# Fitting a minibinder to an archaeal adenylyltransferase

How does a small protein hold on to a surface that is greasy in one place and polar right beside it? Our site, on nicotinamide-nucleotide adenylyltransferase from a Thermoplasmata archaeon, offers hydrophobic helix faces, loops with exposed backbone, and several arginines. The structures and binding effects here are all model predictions, and experiments might show something different.

Here is the target: MARGLYVGRFQPFHRGHLETIRAIRADEAREELIVGVGSAQDSFQWNNPFTAGERIEMIGRALDEARIGGCMLVPIIDIHRHAEWVAYLEGLLPVFDRIYTNNPLTRLLFEQSGYTVTDTPLVERDRLEGTRLRSRIAEGQDISGELPPAVVRYLDQLNAPARLALLRAERNAPPESDRP

And here is our 65-residue starting binder: SKVDKEAPVLVEAVPGFTMRTEAYIYEGKAYVNLGDYYLVAYEDEDGEYHTEKVITKKEFEEVVN

Structure prediction before any mutation:
């Protein structure tokens, strides 16, 4: 029996992601879950402020704290082409035979390739939206209700509010490269 | 048709996976041709596009015509 696959951006890893993994791991027919950390090459950008290594660290700490085992954390480089994405993942990852997602394109691509696709919950989508969370972190707001405690502590260690504030300011600056 | 413009876009098609492609921009949404289907993407507060849904080619024609 092969593993399940759950891919996310995790910028940052939040309580909705944790509860999704908890629900997946409650399925005792599953021996192990691959948690794919997507867009692994992107970091120190407003929309992708944390490195793949930092995201793996925060996920690992949160899973340990929640006593959730049986997860393999794998960074996934973004290839930017949908037609090749399933084959790319098949070549990159250990064997998997089930996809956990609430994304309609993921469902289409994997079902067309013959995979079983299982819906995941839309846990508090508005409150836990990544763009909103990143803005609140940059402003120094209390986000302990939205992130696992281990993630909160890790973001404090990174001085994440200062990082995100700087990245937002750099994004809003006029681009120097728009000249002829 | 009623397509506002065609433009190159970067769309987070799946969390952690982006597409760099041409899209039809119509009423604040991007429509990406996938062949038999179109990806419909919404623009967030930061100007990034994210998947809203997948529609059939026939459904796309009804939106823009």
């Amino acid at each position: 029996m092969a593993r399940g696959l759950y891919v996310g951006r995790f910028q940052p890893f939040h309580r909705g992601h944790l509860e999704t993994i908890r629900a997946i791991r409650a399925d005792e027919a599953r021996e192990e879950l691959i948690v794919g950390v997507g867009s692994a090459q992107d970091s120190f950008q407003w929309n992708n402020p944390f490195t793949a290594g930092e995201r793996i660290e925060m996920i690992g700490r949160a899973l340990d704290e929640a006593r959730i085992g049986g997860c393999m954390l794998v960074p996934i480089i973004d290839i930017h082409r949908h037609a090749e994405w399933v084959a790319y993942l098949e070549g990159l990852l250990p064997v998997f035979d089930r996809i956990y997602t609430n994304n309609p394109l993921t469902r289409l691509l994997f079902e067309q390739s013959g995979y079983t696709v299982t819906d995941t919950p839309l846990v508090e989508r508005d409150r836990l939206e990544g763009t909103r969370l990143r803005s609140r972190i940059a402003e120094g707001q209390d986000i302990s209700g939205e992130l696992p405690p281990a993630v909160v502590r890790y973001l404090d260690q990174l001085n994440a509010p200062a990082r995100l504030a700087l990245l937002r300011a750099e994004r809003n600056a006029p681009p120097e490269s728009d000249r002829p | 048709s009623k397509v506002d413009k065609e433009a190159p876009v970067l769309v987070e098609a799946v969390p952690g996976f982006t597409m760099r492609t041409e899209a039809y921009i119509y009423e604040g949404k991007a429509y990406v041709n996938l062949g038999d289907y179109y990806l419909v993407a919404y623009e967030d507060e930061d100007g990034e596009y994210h998947t809203e849904k997948v529609i059939t080619k026939k459904e796309f024609e009804e939106v823009v015509n």

The binder lays its loop from A13 to T18 into the site, near the target's S39, H80, W85 and N103. A binder strand carrying T51 and V54 lies against the helix that begins at target P104. In each trial we compare one edit with the incumbent, the best design so far.

## Trial 1: V54->W

V54->W is likely a large setback for binding. In the incumbent, this strand valine rests against the target's P104 and L105. With tryptophan, the model cannot place the binder reliably, so we have no new contacts to read. Perhaps the indole is too bulky for the space.

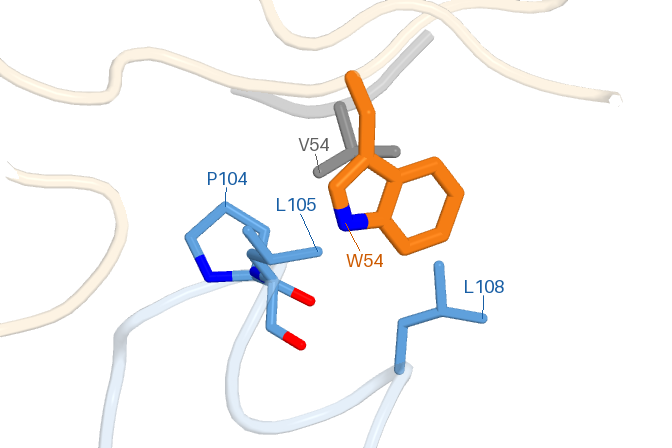
V54->W beside P104, L105 and L108, with the old side chain in gray, the new one in orange and target residues in blue. Only one of the repeated predictions is pictured each time, with dashes for its possible hydrogen bonds; only those that persist from model to model count as bonds in the text.

## Trial 2: V54->Q

Predicted binding after V54->Q: sharply reduced. Again, no dependable arrangement of the complex emerges. Glutamine is slimmer than tryptophan, but its polar amide seems a poor partner for the target's proline and leucine.

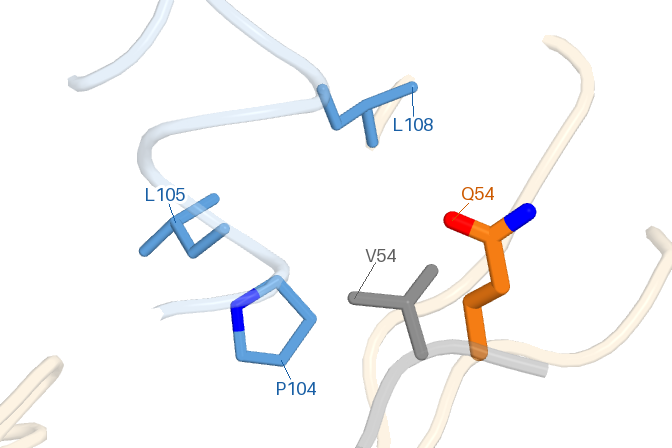
V54->Q with target P104, L105 and L108.

## Trial 3: A13->E

Under A13->E, modelled binding is much worse. This loop position keeps its backbone hydrogen bond to target N103, but its neighbors shift. Binder V14 leaves target W85, and G16 loses its hydrogen bonds to target S39, although F17 gains a backbone bond to target D78. The long, charged side chain may be unseating the loop.

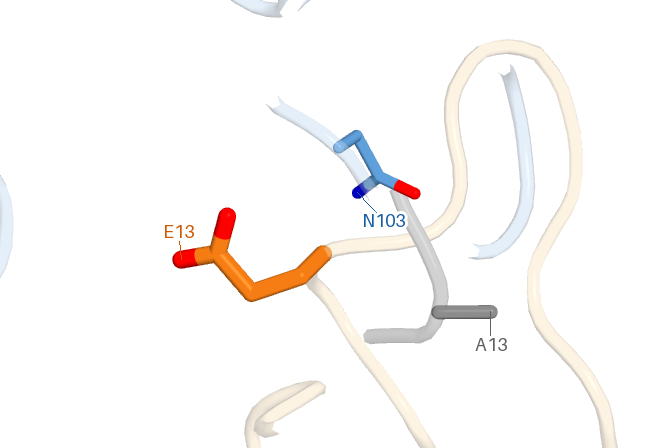
A13->E near target N103, with the old binder laid onto the new pose.

## Trial 4: V54->T

V54->T probably costs a great deal of binding. Threonine has nearly the shape of valine, with a hydroxyl replacing a methyl. It still meets target L105, but trades P104 for L108. Taken with tryptophan and glutamine, this suggests that the position needs a side chain both compact and fully nonpolar.

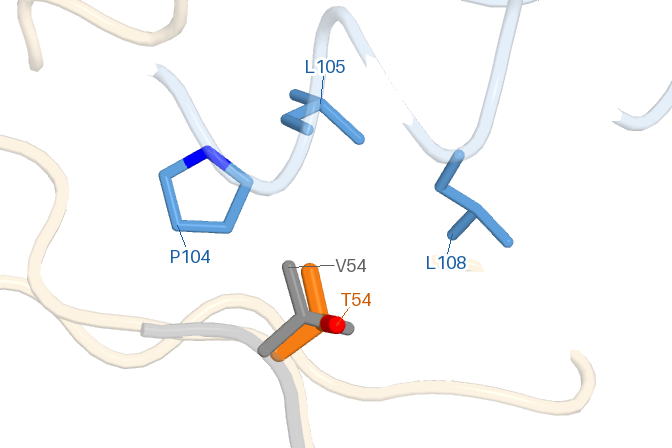
V54->T with target P104, L105 and L108.

## Trial 5: E52->Y

Expected binding after E52->Y: reduced. Glutamate and tyrosine alike only graze target P104 from this strand position, so the ring adds little. Elsewhere, binder E12 loses its contact and salt bridge with target R9. That may matter, though the contacts do not show how the edit causes it.

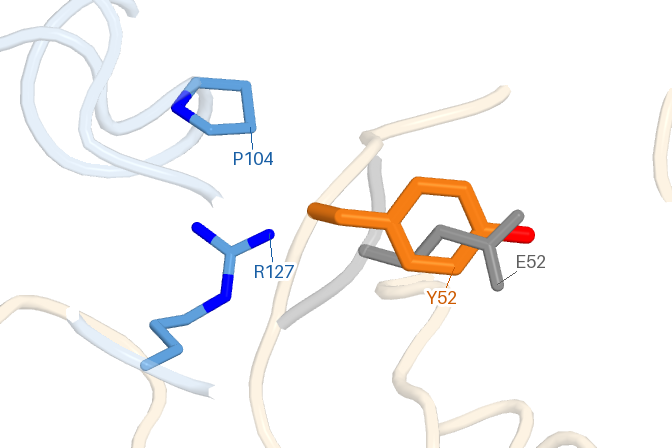
E52->Y with target P104 and R127.

## Trial 6: M19->I

Under M19->I, computed binding is worse. Methionine reaches from the strand just after the binding loop to target H82, while the shorter, branched isoleucine merely brushes L105. Binder F17 gains a backbone bond to target D78, but P15 leaves target N103 and G16 lets go of target S39. Methionine's flexible reach may help keep the loop seated.

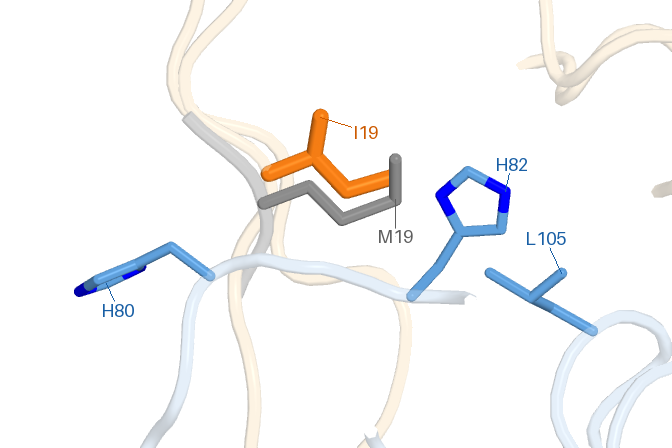
M19->I with target H80, H82 and L105.

## Trial 7: T51->S

T51->S is likely a setback for binding. The strand threonine leans on target P104, whereas serine gives up that contact and hydrogen-bonds to N103. A new hydrogen bond sounds attractive, but here it apparently does not repay the loss of a methyl group beside the proline ring.

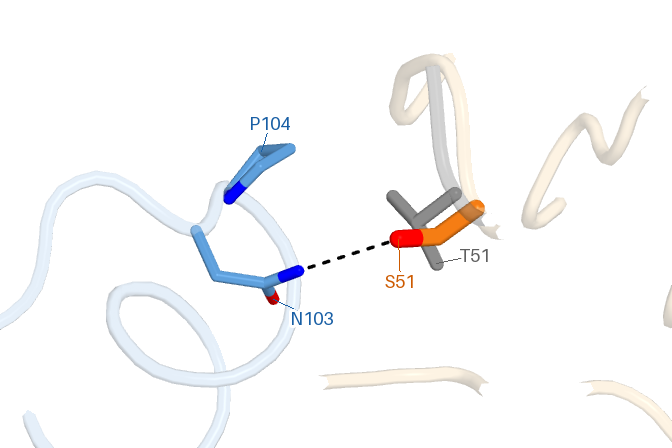
T51->S with target N103 and P104.

## Trial 8: P15->L

Predicted binding after P15->L: reduced. Proline nestles against the target's G8 and N103, and leucine turns to W85 instead. Binder A13 loses its bond to target N103, and V14 leaves target L105. Farther off, binder E48 swaps a hydrogen bond with target N47 for a salt bridge with R134. Proline's ring probably holds the loop in a shape that serves its neighbors.

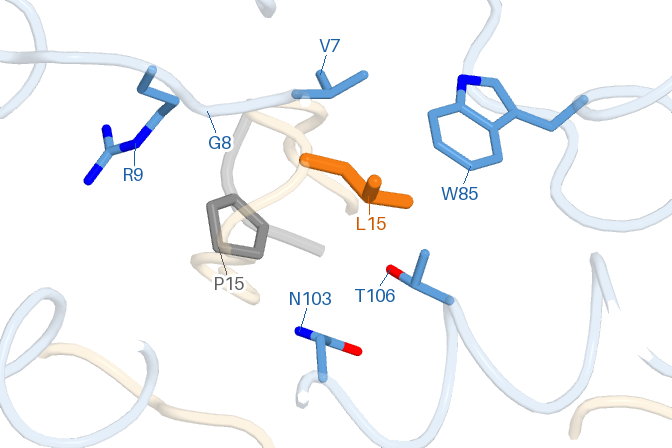
P15->L with target V7, G8, R9, W85, N103 and T106.

## Trial 9: F17->Y

Under F17->Y, we expect weaker binding. This loop phenylalanine sits among the target's H80, R81, H82 and W85. Tyrosine keeps much of that company, adds D78 and hydrogen-bonds to the backbone of R81 and H82. Binder E48, meanwhile, loses its bond to target N47. The local contacts look reasonable and do not explain the decline.

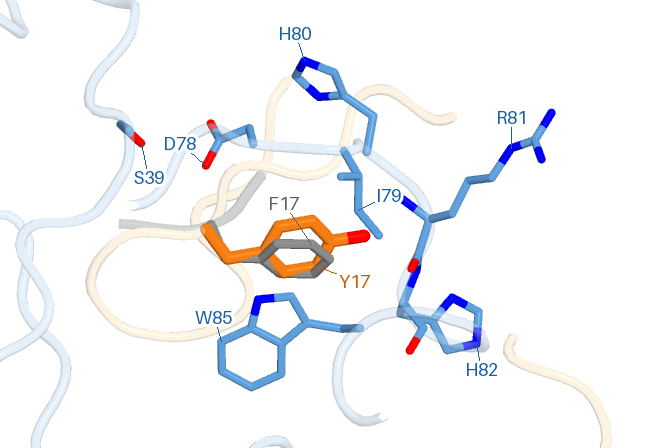
F17->Y with target S39, D78, I79, H80, R81, H82 and W85.

## Trial 10: L39->I

L39->I is likely a wash for binding. On this binder strand, leucine only skims target L105, and isoleucine makes fuller contact, while binder E48 loses its bond to target N47. Either hydrophobic isomer seems acceptable here. The incumbent stays.

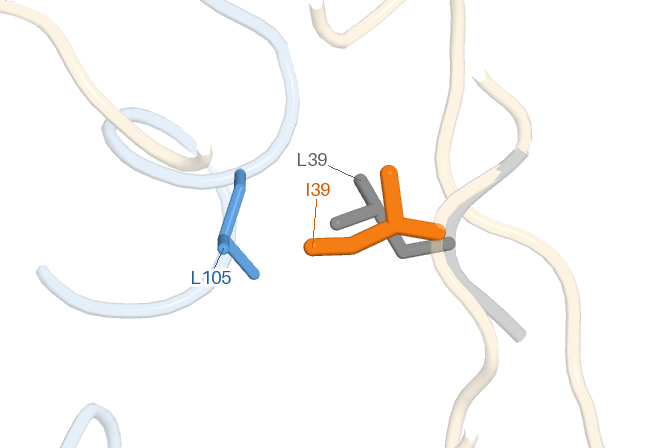
L39->I with target L105.

## Trial 11: D46->L

Modelled binding after D46->L: reduced. This loop aspartate lies against the target's W46 and R171, hydrogen-bonding to the tryptophan and forming a salt bridge with the arginine. Leucine can make neither bond and settles against T131. Binder E48 also moves its hydrogen bond from target N47 to T131. The lost carboxylate is the plausible cost.

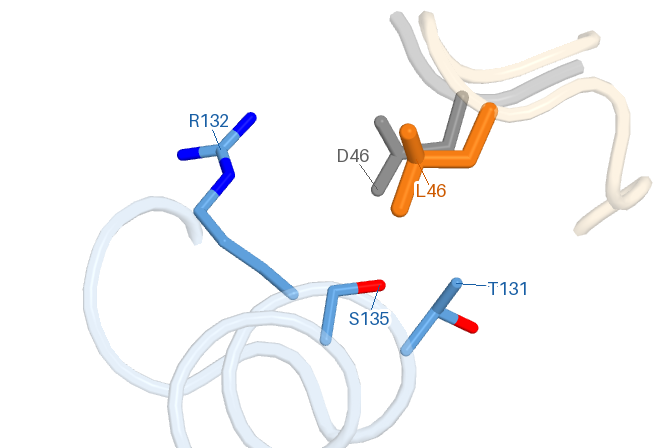
D46->L with target T131, R132 and S135, with the old binder laid onto the new pose.

## Trial 12: L34->N

Under L34->N, predicted binding is far worse. Leucine touches target H82 from another binder loop. Asparagine keeps that contact and even adds a hydrogen bond to it. Yet binder E12, A13 and F17 lose contacts with target R9, N103 and H80, respectively. We might infer that leucine's nonpolar bulk supports the main binding loop.

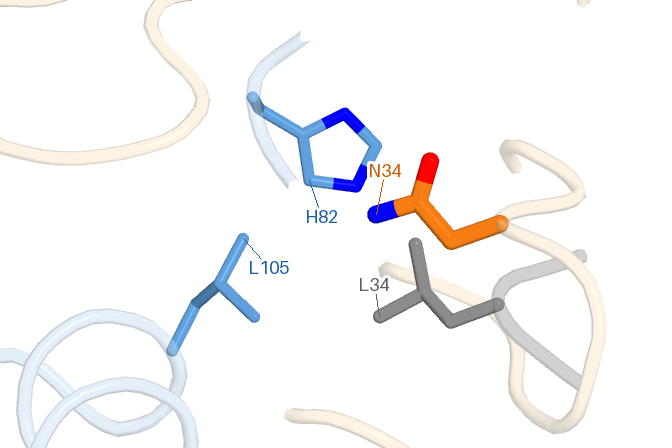
L34->N with target H82 and L105.

## Trial 13: A13->P

A13->P is likely an improvement in binding. The backbone hydrogen bond to target N103 survives, and binder T51 now touches N103 as well. With so little change in contacts, one reasonable reading is that proline stiffens the loop in its bound shape, without the length and charge that glutamate brought. This design becomes the incumbent, and we carry P13 forward.

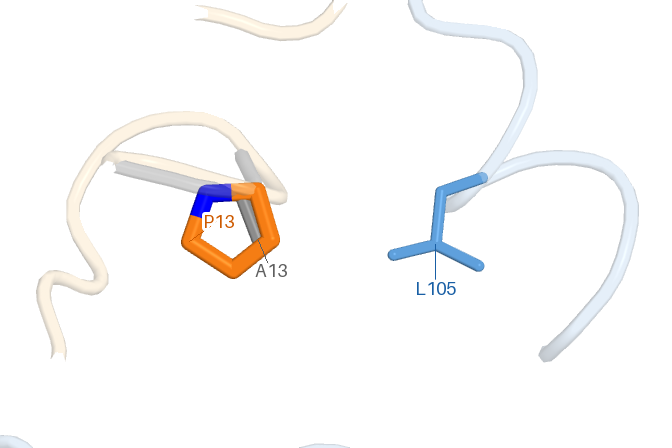
A13->P with target L105.

## Trial 14: F17->Q

Predicted binding after F17->Q: improved. In the incumbent, phenylalanine lies against the target's D78, H80, R81 and H82. Glutamine touches D78 and W85, and hydrogen-bonds to the backbone of I77 and I79. Tyrosine also found backbone partners, so the advantage may come from a flexible amide reaching this particular stretch.

Around it, binder P13 meets target H82, P15 meets V7, and T18 adds a hydrogen bond to H80. Binder L34 leaves target H82, and E48 loses its salt bridge with target R9. The new incumbent carries both P13 and Q17.

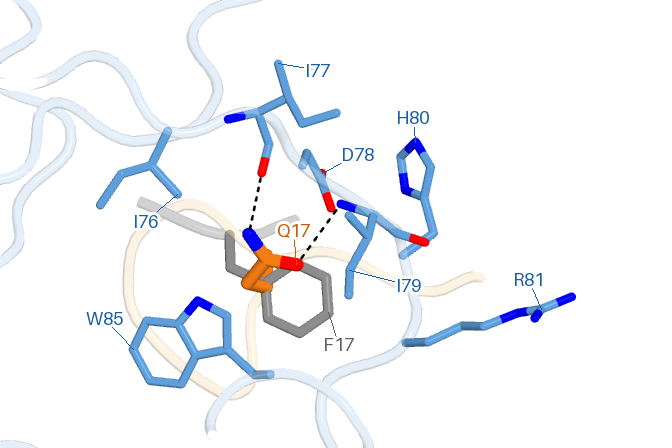
F17->Q with target I76, I77, D78, I79, H80, R81 and W85.

## Trial 15: K53->F

Under K53->F, computed binding is much worse. The strand lysine has only a glancing contact with target P104, and phenylalanine finds no lasting partner on the target. Binder L34 regains target H82. These small changes leave so large a drop unexplained.

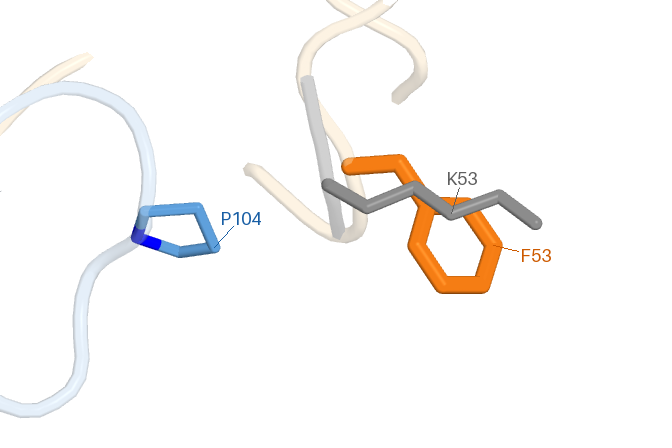
K53->F with target P104.

## Trial 16: V14->F

V14->F is likely a setback for binding. The loop valine fits among the target's W85, L105 and T106. Phenylalanine keeps W85 and L105, loses T106, and reaches H82 and L109. Binder M19, L34 and D46 gain contacts too. But binder P15 leaves target V7, T18 loses its added bond to H80, and T51 leaves N103. The larger ring may be prying the loop from a closer fit.

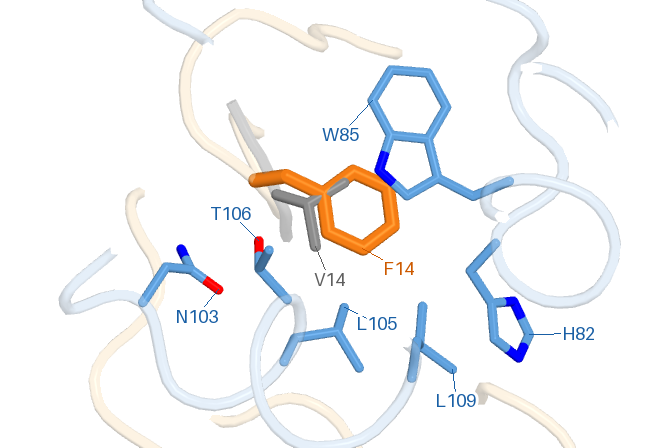
V14->F with target H82, W85, N103, L105, T106 and L109.

## What this target asks of a binder

The best design overall carries A13->P and F17->Q. Its modelled interface is confident, and its predicted binding is far better than that of the starting design.

Here is its sequence: SKVDKEAPVLVEPVPGQTMRTEAYIYEGKAYVNLGDYYLVAYEDEDGEYHTEKVITKKEFEEVVN

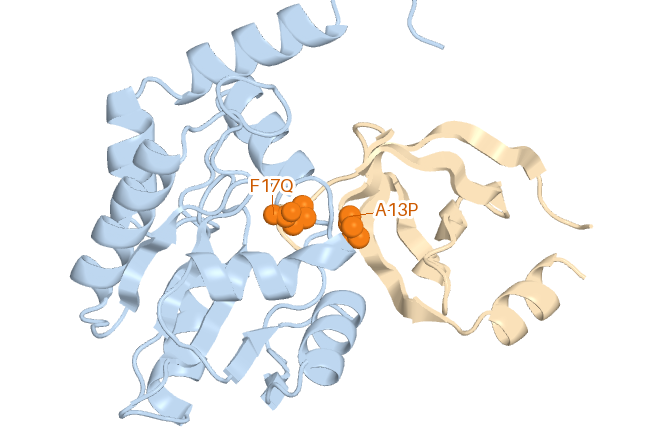
The final complex, with the target in pale blue, the binder in pale orange and the side chains that differ from the start as orange spheres.

The predictions favor a compact, firmly shaped loop at binder positions 13 to 18. That means prolines at 13 and 15, valine at 14 beside target W85 and L105, and glutamine at 17 to meet the backbone of target I77 and I79. Binder G16 and T18, which these trials leave unedited, add hydrogen bonds to target S39, D78 and H80.

Against the target's P104 and L105, the predictions favor a small nonpolar valine at binder position 54 and threonine's methyl at 51. They prefer leucine at 34, accept leucine or isoleucine at 39, and keep methionine at 19 to reach target H82. At the polar edge, they favor aspartate at 46, paired with target W46 and R171.

They argue against polar replacements at binder positions 34 and 54, glutamate at 13, and aromatic rings at 14, 17 and 52 to 54. On this target, an added contact is worth judging by what happens to the rest of the interface, especially the binding loop.